The binder covers a patch of short helices and connecting loops on a helix-turn-helix DNA binding domain protein from unclassified Casjensviridae. This surface combines several arginines with a pair of tyrosines, offering both charged and nonpolar contacts.

Target sequence: MTTTPKRTGRPSKNPTEQTFKNNAIHALLIGKLPAPYVRMEPNGNQSILDTLRLARALGVSRYTVYRFLNDEKLSKKTAAGLVRISDGALEQSDVLPYLMRL

Starting design, a helical minibinder of 93 residues: SLSEEERRRKRRAERVFDELERVGNRFMARYNELEAEAEAAGGGGGAAERARLERLLRRANRLEDEAMAAKDRHDAERLRELGRRYERLYDQL

Predicted starting complex, target first:
Amino acid sequence: MTTTPKRTGRPSKNPTEQTFKNNAIHALLIGKLPAPYVRMEPNGNQSILDTLRLARALGVSRYTVYRFLNDEKLSKKTAAGLVRISDGALEQSDVLPYLMRL
Amino acid sequence: SLSEEERRRKRRAERVFDELERVGNRFMARYNELEAEAEAAGGGGGAAERARLERLLRRANRLEDEAMAAKDRHDAERLRELGRRYERLYDQL
Repeated sequence: MTTTPKRTGRPSKNPTEQTFKNNAIHALLIGKLPAPYVRMEPNGNQSILDTLRLARALGVSRYTVYRFLNDEKLSKKTAAGLVRISDGALEQSDVLPYLMRL
Repeated sequence: SLSEEERRRKRRAERVFDELERVGNRFMARYNELEAEAEAAGGGGGAAERARLERLLRRANRLEDEAMAAKDRHDAERLRELGRRYERLYDQL
């Protein structure tokens, strides 16, 4: 019986909203993106990220949005797109930690 | 051995999913370009083209839902089928 430490980077790869809701990149986007990309849940208690609208605005599939939320890795194009659609709320330095290394 | 076989299935599915993701990204890039052109054109012709594009986008979204489920099952064969359907959808743009 072996435990899989979270710090070793072998978590489940299930692409669910629950998985990425604990990720720093998700928190960053929730805190920085304007409506309509961030909206209030119907119960009024929490903000949620509208991944379909985000994907459409970025010119990518929802796969790509879920992937970068789960993996916490952005391409240069996606990072630039996020800065652009944030209308000034996101700066380049906010997304730099998540840029893919070539 | 059971763990090793499952890891192999997962790796195969991930490779196919990566190809499908590339098709999806090409679709969305072209979709947005065409949608912007239809918006700029305006009138009845522009509205009809936007409606056509929206129908194609809805089909792409359903394919994406199926692909995410197939990826979670490590079902590379299903993912290949969905990829071919997505390519055909792209060709309709």

The binder's first two helices make most of the contacts, along the stretch from target R56 to target R67. All structures and binding effects here are computed, and none has been checked by experiment. Each round mutates the baseline, meaning the best design so far. Residues belong to the binder unless labelled as the target's.

## Round 1: G24N

G24, in helix 1, only grazes target S61. Replacing it with asparagine is predicted to impair binding. The variant has no reliable modelled placement, though one possibility is that there is little room here for a side chain.

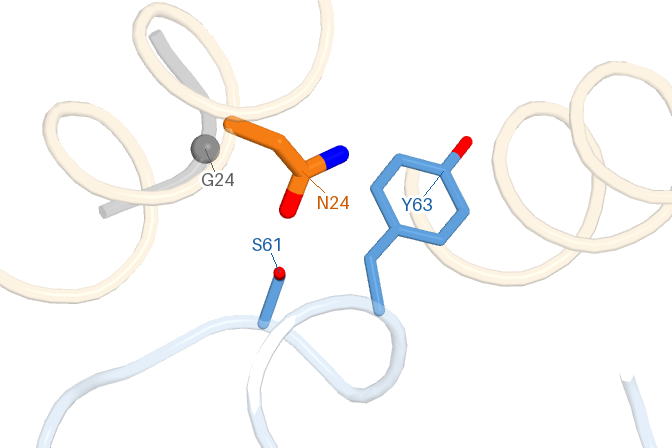
G24N beside target S61 and Y63, with the old residue in gray, the new one in orange and target residues in blue. Dashes in these pictures mark polar contacts in a single prediction; the text follows the consensus of the predictions, so the two can differ.

## Round 2: D65S

D65S replaces a helix 2 aspartate that forms a salt bridge with target R62. Predicted binding is reduced, and the arrangement of the complex becomes uncertain. Neutral serine cannot keep the charge pair, which probably explains the loss.

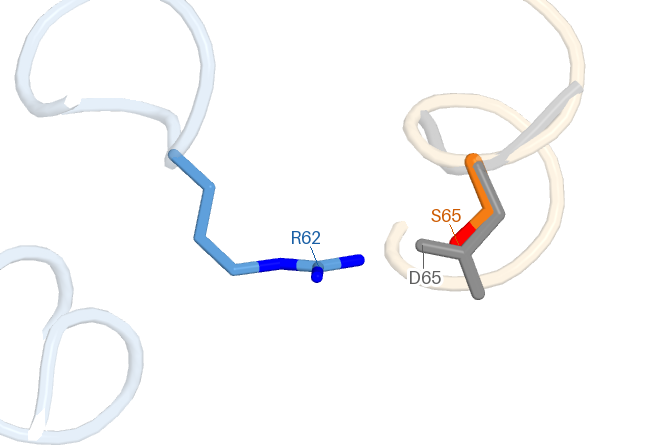
D65S near target R62, with the variant overlaid on the baseline pose.

## Round 3: G24S and E64M

G24 lies at the edge of target S61. E64, in helix 2, rests against target S61 and Y63 and holds target R62 through a salt bridge and a hydrogen bond to its backbone. The predicted effect of the pair is negative. No dependable pose emerges. Methionine cannot reproduce those polar contacts, but crowding by serine could also contribute.

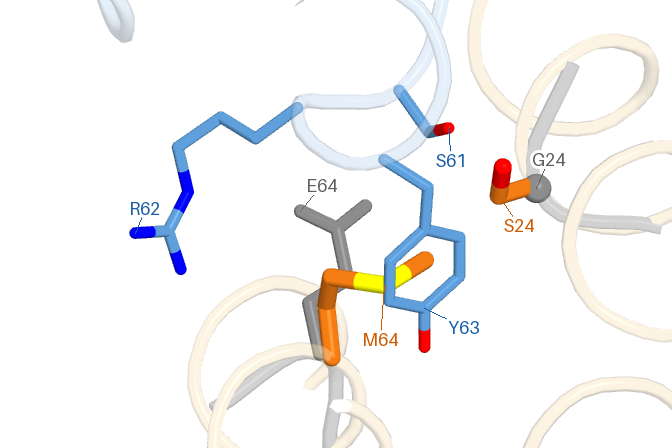
G24S and E64M overlaid on the baseline pose, with target S61, R62 and Y63.

## Round 4: N32E and E64D

N32, in helix 1, hydrogen bonds to the backbone of target R56, while E64 pairs with target R62. Together, these mutations are predicted to impair binding. The new contacts cannot be assigned. Glutamate lacks asparagine's hydrogen bond donor and aspartate has less reach than glutamate, so either change could be responsible.

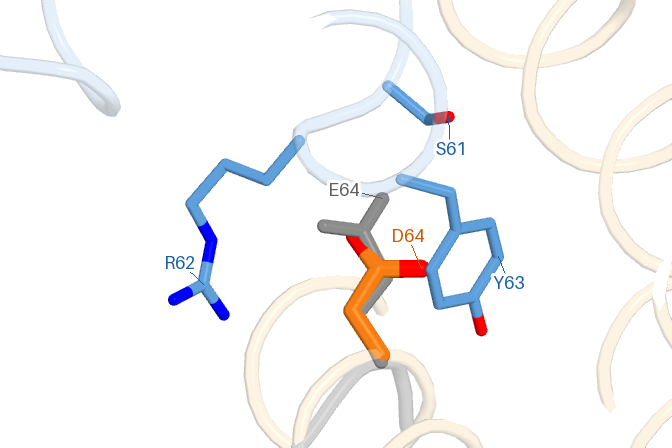
E64D overlaid on the baseline pose, with target S61, R62 and Y63.

## Round 5: D18G and E64D

The same shortening of E64, the partner of target R62, now accompanies a change at D18, which forms a salt bridge from helix 1 to target R67. Predicted binding is reduced, with no well-defined docking. Glycine removes a charge and tends to destabilize helices, so the loss cannot be pinned on E64D alone.

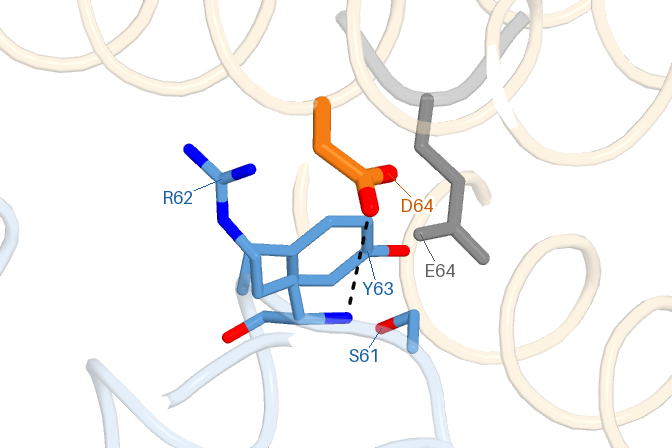
E64D beside target S61, R62 and Y63.

## Round 6: Y31F and Y90A

Y31, in helix 1, lies against target R56 and hydrogen bonds to it. Y90, in helix 3, has no consistent target contact. The predicted effect is positive, and this variant replaces the starting design as the baseline.

F31 only brushes target R56, which gains a salt bridge from E35. F17 picks up target Y66 and M28 picks up target S61, while N32 loses its hydrogen bond and M68 leaves target Y63. Removing the hydroxyl may free the arginine to find a charged partner, although an indirect effect of Y90A is also possible.

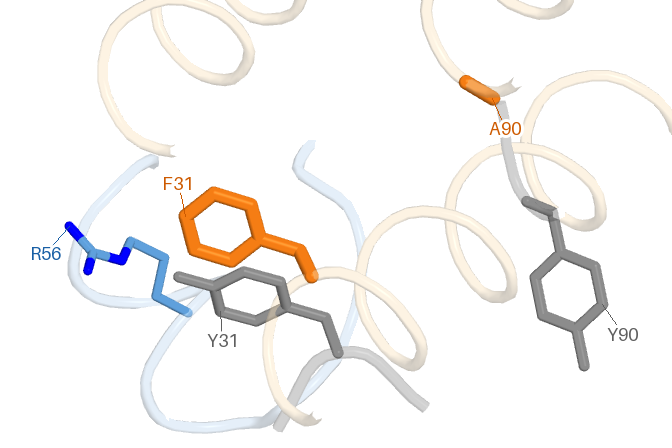
Y31F and Y90A, shown with target R56.

## Round 7: F31L and L57A

F31 makes light contact with target R56, and L57, in helix 2, sits against target L52 and R56. Shrinking both is predicted to impair binding severely. Each replacement only skims target R56, and position 57 no longer reaches target L52. The likely cost is lost nonpolar packing around the arginine.

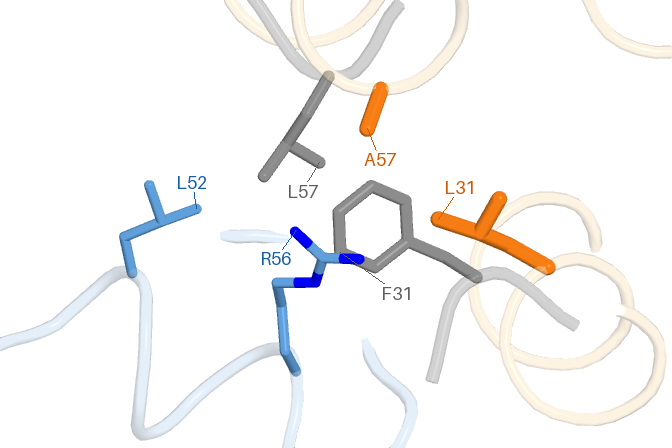
F31L and L57A beside target L52 and R56.

## Round 8: E21M and Y86L

E21, in helix 1, contacts target Y63, hydrogen bonds to target T64 and forms a salt bridge with target R67. Y86 reaches target Y63 from helix 3. Predicted binding is sharply reduced, and the binder cannot be placed with confidence. Losing the carboxylate is a plausible cause, but so is losing the aromatic ring.

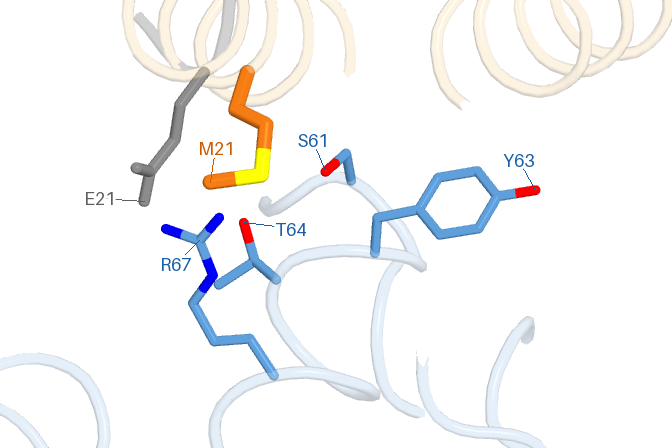
E21M beside target S61, Y63, T64 and R67.

## Round 9: M68F and K71L

M68 and K71, about a turn apart in helix 2, both lean on target Y66. This pair of mutations is predicted to improve binding and is carried forward. F68 contacts target R62, Y63 and Y66, while L71 stays against target Y66. The broad ring and the uncharged leucine probably make a better nonpolar cover for the tyrosines, though their separate shares are unknown.

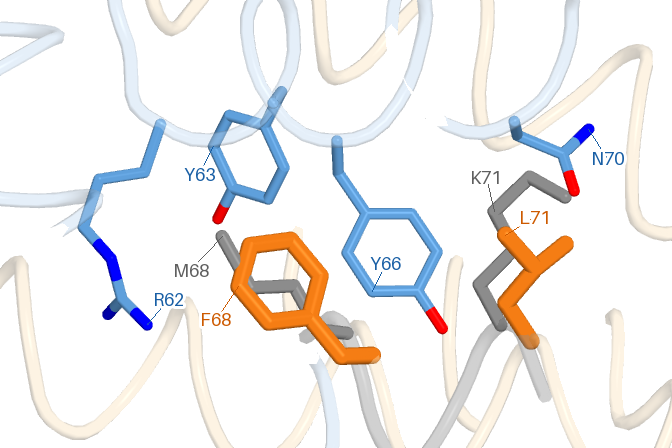
M68F and K71L with target R62, Y63, Y66 and N70.

## Round 10: E21F and A67E

E21 touches target Y63 and makes polar contacts with target T64 and R67, while A67, in helix 2, just reaches target Y63. The predicted effect is strongly negative. With no trustworthy pose, the reason is speculative: phenylalanine cannot replace the polar bonds, and the new glutamate may crowd the tyrosine.

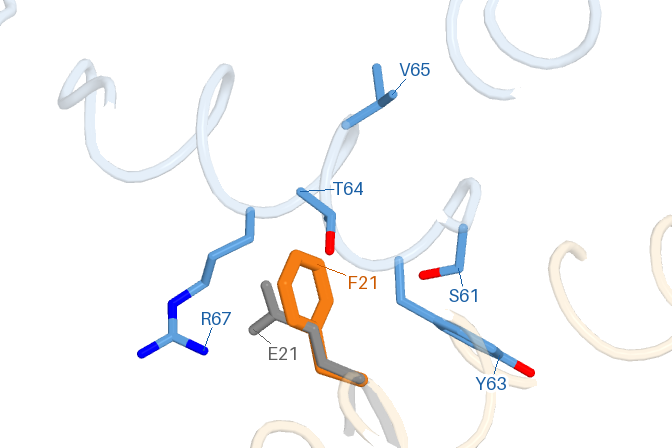
E21F overlaid on the baseline pose, with target S61, Y63, T64, V65 and R67.

## Round 11: D18N

D18N turns an aspartate paired with target R67 into an amide. Predicted binding is greatly reduced. N18 still hydrogen bonds to target R67, but the salt bridge is gone. Because this single mutation nearly preserves shape, it suggests that the negative charge itself matters.

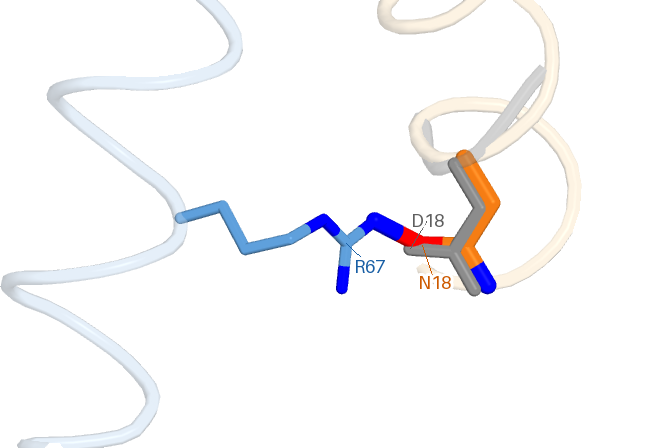
D18N and target R67, with the baseline binder overlaid on the new pose.

## Round 12: F17M

F17, in helix 1, lies against target Y63 and Y66. Methionine here is predicted to improve binding, and it joins the baseline.

M17 keeps only target Y63, and the pose shifts. M28 gains target R56 and G59 while leaving target S61, and F31 settles against target R56. L20 loses its packing with target Y63, as does E64 with target R62. The flexible methionine may let helix 1 seat better farther along its length.

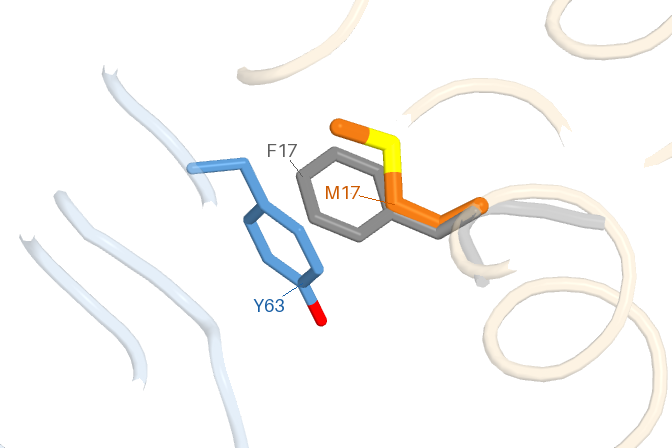
F17M and target Y63, with the earlier binder overlaid on the new pose.

## Round 13: E21I and L71Y

E21 still bonds to target T64 and R67, and both it and L71 touch target Y63. The two mutations are predicted to impair binding heavily. No convincing complex results. Like the other nonpolar replacements at position 21, isoleucine gives up the polar contacts, which may explain the loss, although each comes with a second mutation.

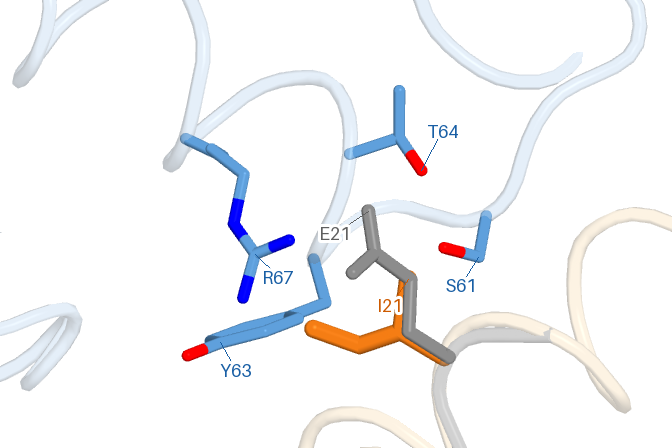
E21I overlaid on the baseline pose, with target S61, Y63, T64 and R67.

## Round 14: M17L and L71I

M17 and L71 both rest on target Y63. The predicted effect of these swaps is large and negative. The pose shifts, with L17 adding target R67 and I71 moving to target Y66. L20 and E64 regain packing, while F31 loses its packing and N32 its hydrogen bond at target R56. This partly reverses round 12, suggesting that side-chain shape here steers the whole binder.

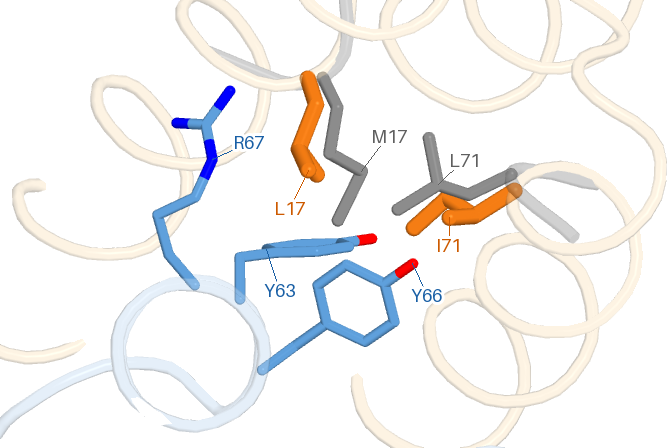
M17L and L71I with target Y63, Y66 and R67, the baseline binder overlaid on the new pose.

## Round 15: R7L

R7, early in helix 1, has no lasting contact with the target. With leucine there, predicted binding is essentially unchanged, and the baseline stays. L7 finds no regular partner either, as expected for a position outside the interface.

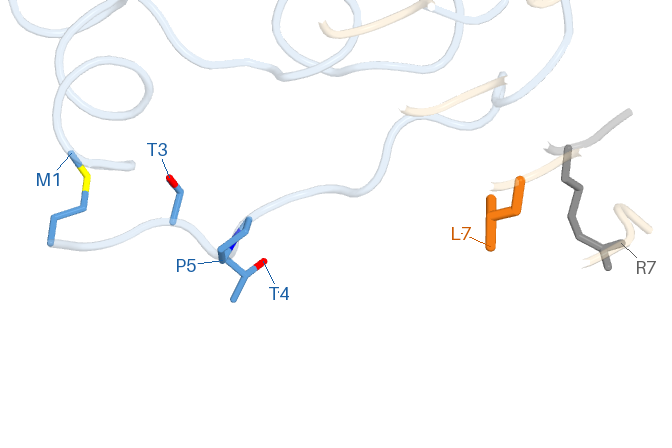
R7L, shown with target M1, T3, T4 and P5.

## Round 16: F31A

F31A removes a ring that lies against target R56. The predicted effect is roughly neutral, and the mutation is not kept. A31 loses the contact, but A29 gains a backbone hydrogen bond with target G59, N32 touches that glycine, and N61 gains a hydrogen bond to target R62. These may compensate. The result hints that L57A matters more than F31L in round 7, though the baselines differ.

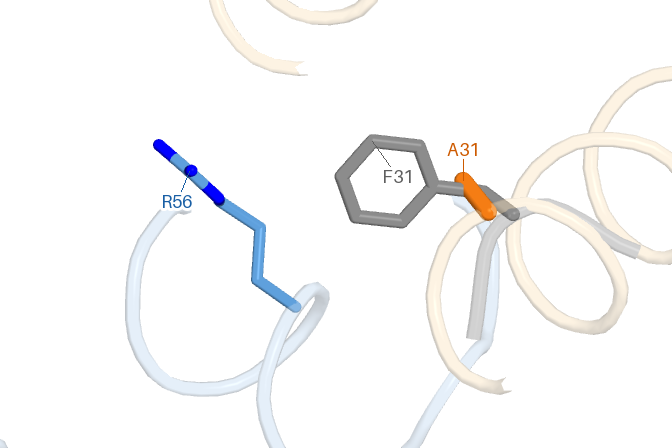
F31A beside target R56.

## What the predictions favor

The best design comes from round 12 and carries F17M, Y31F, M68F, K71L and Y90A. Its predicted binding is greatly improved over the start, and its interface is modelled with confidence.

Final sequence: SLSEEERRRKRRAERVMDELERVGNRFMARFNELEAEAEAAGGGGGAAERARLERLLRRANRLEDEAFAALDRHDAERLRELGRRYERLADQL

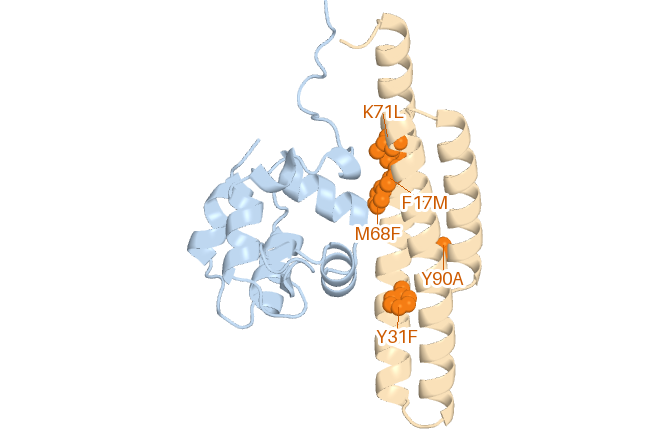
The final complex, with the target in pale blue, the binder in pale orange and the mutated side chains as orange spheres.

The predictions favor acidic side chains facing the arginines: D18 for target R10 and R67, E21 for target R67, E64 and D65 for target R62, and E35 and E54 for target R56. N25, never varied here, supplies hydrogen bonds to target S61 and T64.

They also favor well-fitted nonpolar side chains, with M17, F68 and L71 around target Y63, and M28 and L57 along target R56. Position 7 tolerates leucine and position 31 tolerates alanine. The changes to avoid, several tested only in pairs, are neutralizing D18, E21 or D65, shortening or neutralizing E64, enlarging G24, trimming positions 31 and 57 together, and treating similar hydrophobic residues at 17 and 71 as interchangeable.